Interviewer: The target is a DUF2007 domain-containing protein from Bacteroidales, possibly just one domain of it: MAEELKTVAKFDNAMSAHITAGMLNENGIPAAVFGENSSYVSLNYVDPVEVKVNAADYDAAMALINSNDR

The starting binder is a nanobody: EVQLVESGGGLVQPGGSLTLSCAASGSISGINIMAWYRQAPGKKRELVAEIGRRGRAYYMDSVKGRFTISRDNAKNSVYLQMNSLRAEDTAVYYCAALQLVGDITFKTHWGQGTLVTVSS

This is the structural model for those sequences.
């Protein structure tokens, strides 16, 4: 059974999402960016760009994001 | 809303120094990260440096050791000290502020940019 991906952060731009994913990857937590190509889903709405990790890494990823000086 | 006002750009010779400043005002509650990005003509906007509320800084590889980001939380301001400037540092520099507006949701605010030209 494939592990479910969970979102650990949402951004209104792809650059910030990639920076966060890069930080997680540098700390040994595989992370990927989703939604960077869907910013034009409708004229009046922009979907967030999301950083996702494997569910098993969710708590570790959130600890890094929340406990960093961010 | 949040307003970001940059200053300090200009023309400088290679090897020179410049200090950029950016002040945030308005509805600034929840701004956790302030950053400098840059965009050279014909290139994508890229992160230069970012700094958190407690002062932990992160830099792109090409500027490490030459640029220093700092933050004054009382003034809601961020600074970029740029030393040993090179031609490839020529760009419009943008201040950015990442505001936590939900449980895990950030909204990015951008300044209008300040031009830095490094040329003989």
């Amino acid at each position: 059974m494939a592990e479910e991906l969970k979102t650990v952060a949402k951004f209104d731009n792809a650059m910030s999402a990639h920076i966060t994913a890069g930080m997680l990857n540098e700390n040994g937590i595989p992370a990927a960016v989703f939604g960077e190509n869907s910013s034009y889903v409708s004229l009046n709405y922009v979907d967030p760009v999301e950083v996702k990790v494997n569910a098993a890494d969710y708590d570790a990823a959130m600890a890094l994001i929340n406990s960093n000086d961010r | 809303e949040v307003q970001l006002v940059e200053s300090g750009g200009g023309l400088v010779q290679p090897g020179g120094s410049l200090t950029l400043s950016c002040a945030a005002s308005g509805s600034i509650s929840g701004i956790n990260i302030m950053a400098w990005y840059r965009q050279a003509p014909g290139k994508k906007r890229e992160l230069v440096a970012e700094i958190g509320r407690r002062g932990r800084a992160y830099y792109m590889d090409s500027v490490k050791g030459r640029f220093t980001i700092s933050r004054d939380n009382a003034k809601n301001s961020v600074y970029l000290q740029m030393n040993s400037l090179r031609a490839e540092d020529t760009a419009v520099y943008y201040c950015a502020a990442l505001q936590l507006v939900g449980d895990i949701t950030f909204k990015t605010h951008w300044g209008q940019g300040t031009l830095v030209t490094v040329s003989s």

How does it sit?

Designer: Every structure and outcome here is a computed prediction, not a laboratory measurement. Numbering runs sequentially along each chain, without an antibody scheme.

CDR3 lies along a target strand. Its Ile104 and Phe106 form backbone hydrogen bonds with target Lys10, its Leu98 and Phe106 rest against target Phe11, and its Thr108 hydrogen-bonds to target Asp12 and Asn13. Framework residues Tyr37, Arg45 and Leu47 cover Met15 and Ile19 on a target helix, while CDR1 and CDR2 reach the target's tail, Asp69 and Arg70.

Interviewer: Call the best design so far the parent. Does Lys107 to Tyr, in CDR3, bind more tightly or more loosely?

Designer: More loosely, by prediction, so the parent stays. Lysine only grazes target Asp12, and the mutant cannot be placed with confidence. Losing a positive charge near that acid may matter.

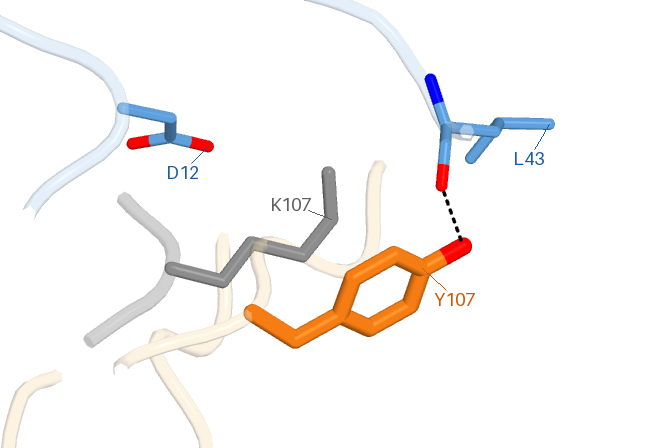
Binder Lys107 to Tyr near target Asp12 and Leu43, with the old side chain gray, the new one orange and target residues blue. Throughout, dashed lines are the polar contacts of just the one model drawn; a bond that most other predictions lack is treated as absent in the text.

Interviewer: True or false: Tyr58 to His, in CDR2, favors binding.

Designer: False; predicted binding is about the same. Tyrosine brushes target Glu26 and histidine makes no lasting contact, so there seems little to lose.

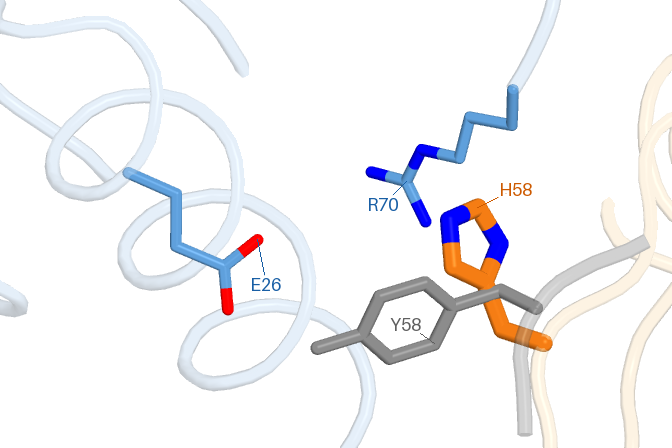
Binder Tyr58 to His, with target Glu26 and Arg70.

Interviewer: Evaluate Asn32 to Arg in CDR1 together with Phe106 to Tyr in CDR3.

Designer: Predicted affinity increases, and this mutant becomes the parent. Arg32 lightly touches target Arg70, as asparagine does, and also target Asn66. Tyr106 adds a hydroxyl while keeping the backbone bond to target Lys10 and the packing against target Phe11. This comparison cannot divide the credit.

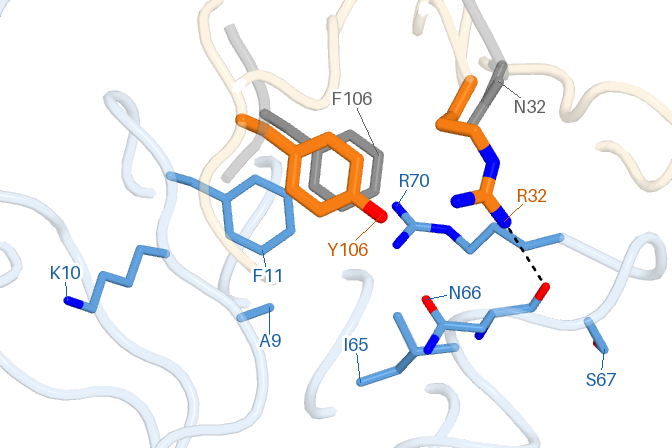
Binder Asn32 to Arg and Phe106 to Tyr, with target Lys10, Phe11, Asn66 and Arg70.

Interviewer: Would Arg54 to His in CDR2, with Tyr106 to Val, be worth keeping?

Designer: No, modelled binding declines sharply. Where arginine skims the target's tail, His54 bonds to the backbone of target Asp69 and leans on target Arg70. Val106 retains the contacts with target Lys10 and Phe11. The contacts don't explain the drop, and neither edit can be blamed alone.

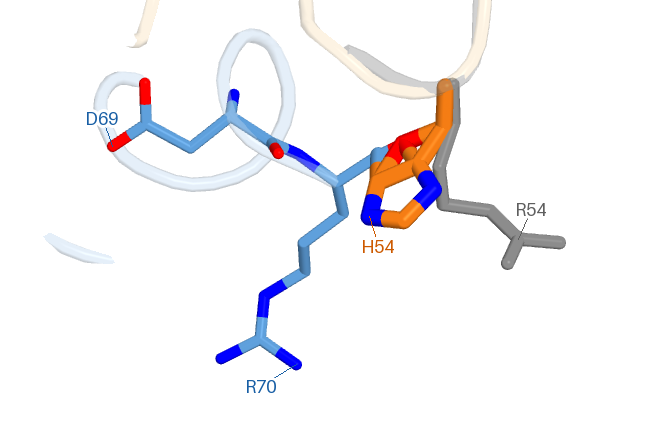
Binder Arg54 to His near target Asp69 and Arg70, with the old binder laid onto the new pose.

Interviewer: Does Val101 to Thr, in CDR3, weaken binding?

Designer: No, predicted binding looks unaffected. Neither side chain stays in contact with the target, so the added hydroxyl presumably finds no partner there.

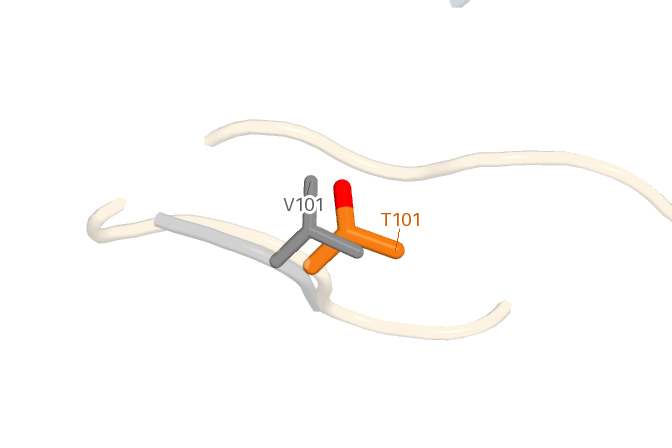
Binder Val101 to Thr, with no target residue close enough to draw.

Interviewer: Is binding tighter or looser with Ser29 to Phe in CDR1 and Ala57 to Thr in CDR2?

Designer: Neither; the mutant is expected to bind about as well. Both side chains grow, but neither position steadily engages the target before or after.

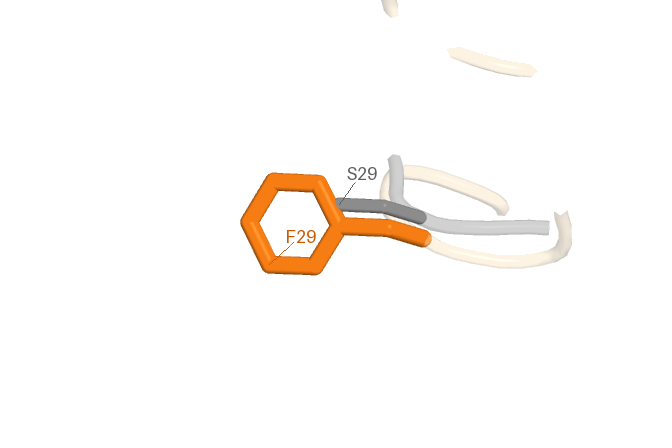
Binder Ser29 to Phe, with no target residue within drawing range.

Interviewer: True or false: Tyr106 to Gln favors binding.

Designer: False; it strongly disfavors predicted binding. Tyrosine sits against target Phe11 with its backbone paired to target Lys10, whereas the mutant has no reliable placement. A flexible polar amide is probably a poor partner for that hydrophobic ring.

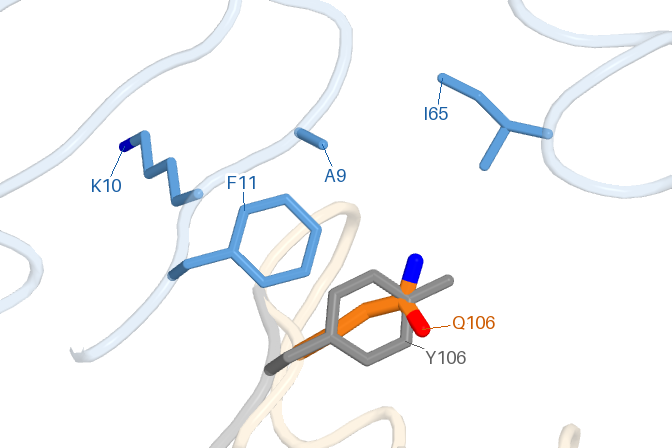
Binder Tyr106 to Gln, with target Ala9, Lys10, Phe11 and Ile65.

Interviewer: Evaluate the effect of Thr108 to Tyr, in CDR3.

Designer: Computed affinity decreases greatly. Hydrogen bonds to target Asp12 and Asn13 give way to packing against target Phe11, Ser16 and Ile19. The binder shifts, and its Ile104 leaves target Met62. The ring seems too bulky for a place suited to a small polar side chain.

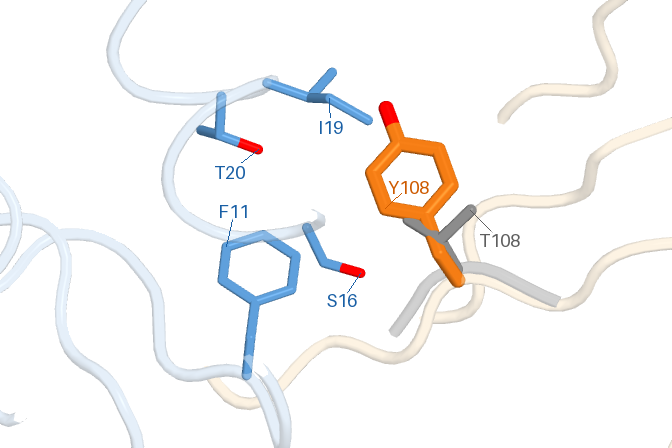
Binder Thr108 to Tyr near target Phe11, Ser16 and Ile19, with the old binder laid onto the new pose.

Interviewer: Would Arg53 to Ser, in CDR2, be worth adopting?

Designer: Not especially; predicted binding barely changes. Both residues only skirt target Asn68 and Arg70, suggesting that the long charged side chain contributes little in this parent.

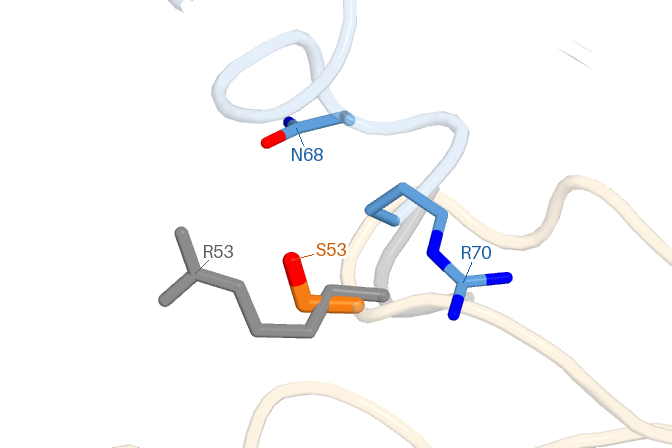
Binder Arg53 to Ser, with target Asn68 and Arg70.

Interviewer: Does Tyr106 to Leu weaken binding?

Designer: Yes, it is predicted to. Leucine keeps the contacts with target Lys10 and Phe11, and binder Arg32 and Tyr37 even gain hydrogen bonds to target Asn66 and Ser16, respectively. The contacts leave the loss unexplained.

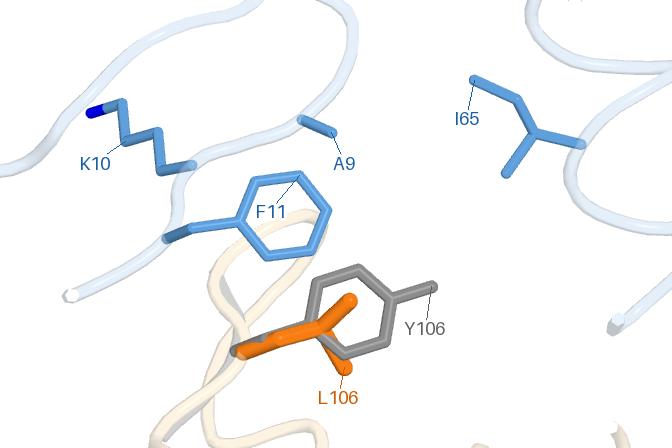
Binder Tyr106 to Leu, with target Ala9, Lys10, Phe11 and Ile65.

Interviewer: Does the Lys107 to Arg mutant bind more tightly or more loosely?

Designer: Neither, in the prediction. Arginine grazes target Asp12 just as lysine does. Set beside the tyrosine result, this suggests that a flexible, positive side chain suits the position.

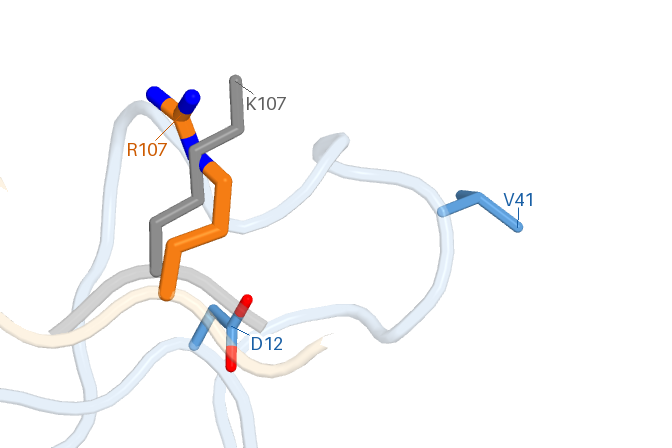
Binder Lys107 to Arg, with target Asp12 and Val41.

Interviewer: True or false: Arg56 to Trp, in CDR2, favors binding.

Designer: False; modelled binding is essentially unchanged. Glancing contacts with target Met23 and Asn27 become equally faint ones with target Ile19 and Asn68. The large ring apparently finds nowhere to bury itself.

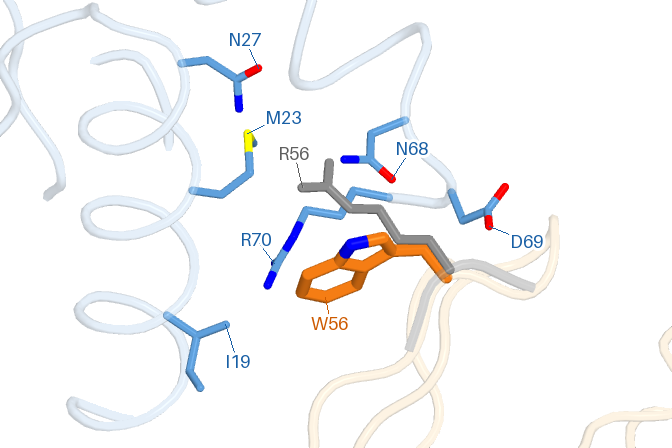
Binder Arg56 to Trp, with target Ile19, Met23, Asn27 and Asn68.

Interviewer: Evaluate the effect of Tyr58 to Arg.

Designer: No discernible effect on predicted affinity. In this parent, tyrosine lies against target Ile19 and Met23. Arginine keeps the methionine contact and forms a salt bridge with target Glu26, perhaps an even trade of packing for charge pairing.

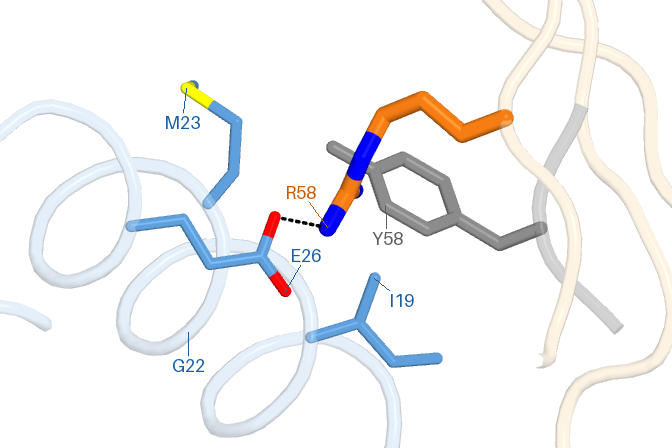
Binder Tyr58 to Arg, with target Ile19, Met23 and Glu26.

Interviewer: Would Arg54 to Thr be worth keeping?

Designer: Yes, predicted binding improves, and it joins Arg32 and Tyr106 in the parent. Arginine hardly engages the tail, but threonine nestles against target Asp69 and hydrogen-bonds to it through both backbone and side chain. A short hydroxyl-bearing residue plausibly suits that carboxylate. Binder Arg32 also gains a bond to the backbone of target Arg70, and binder Arg56 one to target Asn68.

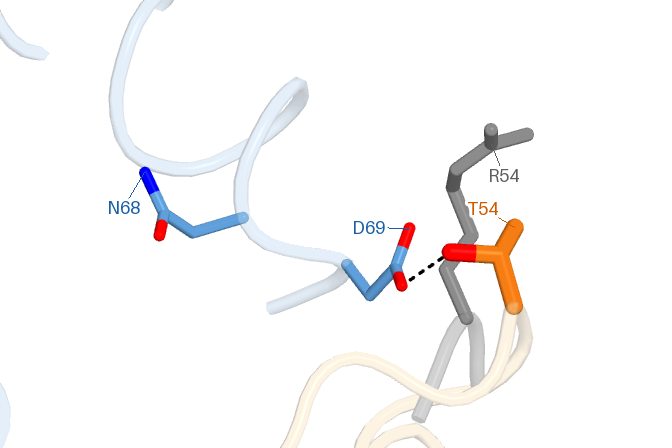
Binder Arg54 to Thr, with target Asn68 and Asp69.

Interviewer: Do Gly52 to His and Arg56 to Ser, together in CDR2, weaken binding?

Designer: Yes, by prediction, so both are dropped. Glycine only brushes target Asp69, while histidine bonds to it and to target Asn68. Ser56 keeps a bond to that asparagine but loses the packing. Binder Arg32 and Ile33 lose their hold on target Arg70, which may outweigh the gains, though neither edit is isolated.

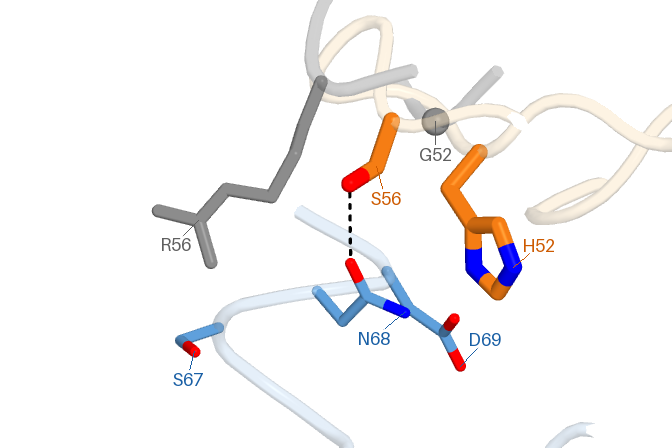
Binder Gly52 to His and Arg56 to Ser, with target Ser67, Asn68 and Asp69.

Interviewer: Does Leu98 to Glu, in CDR3, make binding tighter or looser?

Designer: Tighter, as modelled, and this mutant becomes the parent. Leucine's packing against target Phe11 is replaced by a hydrogen bond to target Ser16 and a salt bridge with target Arg70. Those partners probably repay the cost of bringing a charge into the interface. Binder Trp110 also settles against target Met15.

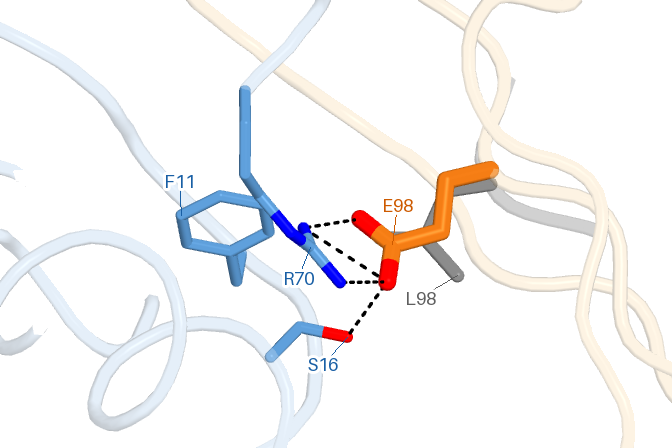
Binder Leu98 to Glu, with target Phe11, Ser16 and Arg70.

Interviewer: True or false: Tyr106 to Val, alone on this parent, favors binding.

Designer: False; predicted binding is about level, so tyrosine stays. Valine loses contact with target Ala9 but keeps target Lys10 and Phe11, so a ring is apparently not essential here. That doesn't pin the earlier paired loss on binder His54, because the parent has since changed.

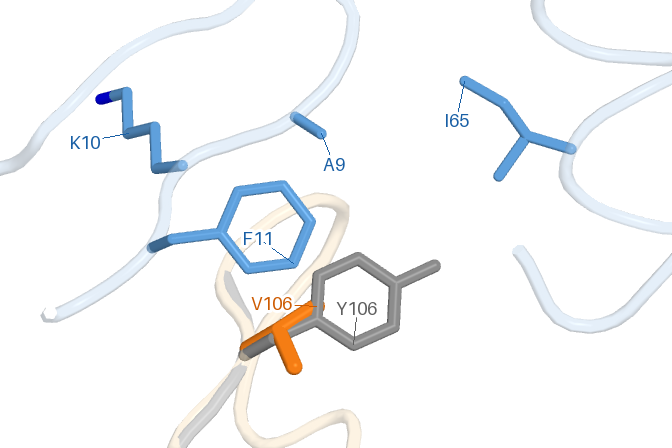
Binder Tyr106 to Val, with target Ala9, Lys10, Phe11 and Ile65.

Interviewer: Evaluate the effect of Tyr106 to Phe.

Designer: Predicted affinity decreases. Phenylalanine keeps the contacts with target Ala9, Lys10 and Phe11 and adds target Arg70, while binder Arg56 loses its packing against target Asn68. Tyrosine is preferred, though no specific bond from its hydroxyl explains why.

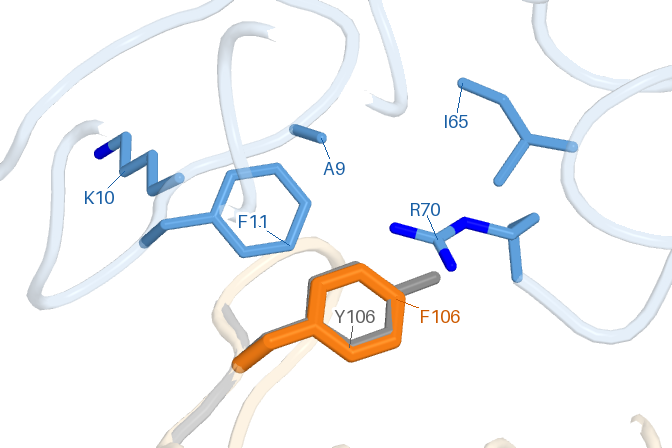
Binder Tyr106 to Phe, with target Ala9, Lys10, Phe11 and Arg70.

Interviewer: Which design is best overall?

Designer: The one carrying Asn32 to Arg, Arg54 to Thr, Leu98 to Glu and Phe106 to Tyr. Its interface is confidently modelled, and it is predicted to bind far better than the start: EVQLVESGGGLVQPGGSLTLSCAASGSISGIRIMAWYRQAPGKKRELVAEIGRTGRAYYMDSVKGRFTISRDNAKNSVYLQMNSLRAEDTAVYYCAAEQLVGDITYKTHWGQGTLVTVSS

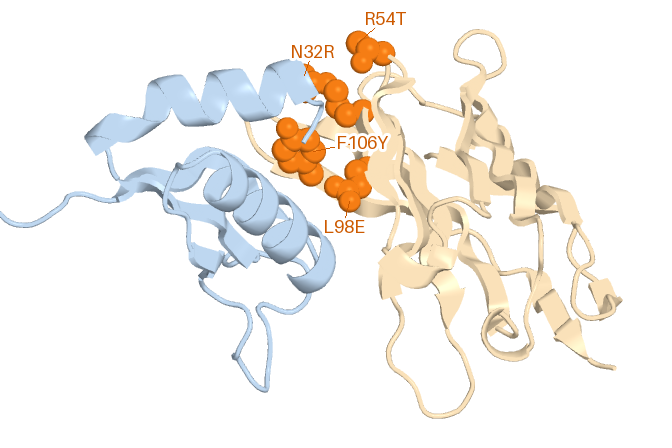
The final complex, with the target pale blue, the binder pale orange and side chains that differ from the start as orange spheres.

Interviewer: What does this target want from a binder?

Designer: The predictions favor a CDR3 paired with the target strand at Lys10 through binder Ile104 and Tyr106, with framework side chains covering target Met15 and Ile19. At binder position 106, tyrosine beats phenylalanine, leucine and especially glutamine, although valine matches it in the final design. Binder position 108 appears to need something small and polar beside target Asp12 and Asn13, and position 107 accepts lysine or arginine. Avoid tyrosine at either.

They also favor polar partners for the target's tail: binder Thr54 near target Asp69, and binder Glu98 linking target Ser16 and Arg70. In the final model, binder Arg53 supplies the bonds to target Asp69, so threonine may help partly by shaping the loop. Binder Arg32 lies there too, but its own contribution is never isolated. Avoid combining binder His52 with Ser56, and expect little from edits at binder positions 29, 57 and 101, which make no steady contact with the target.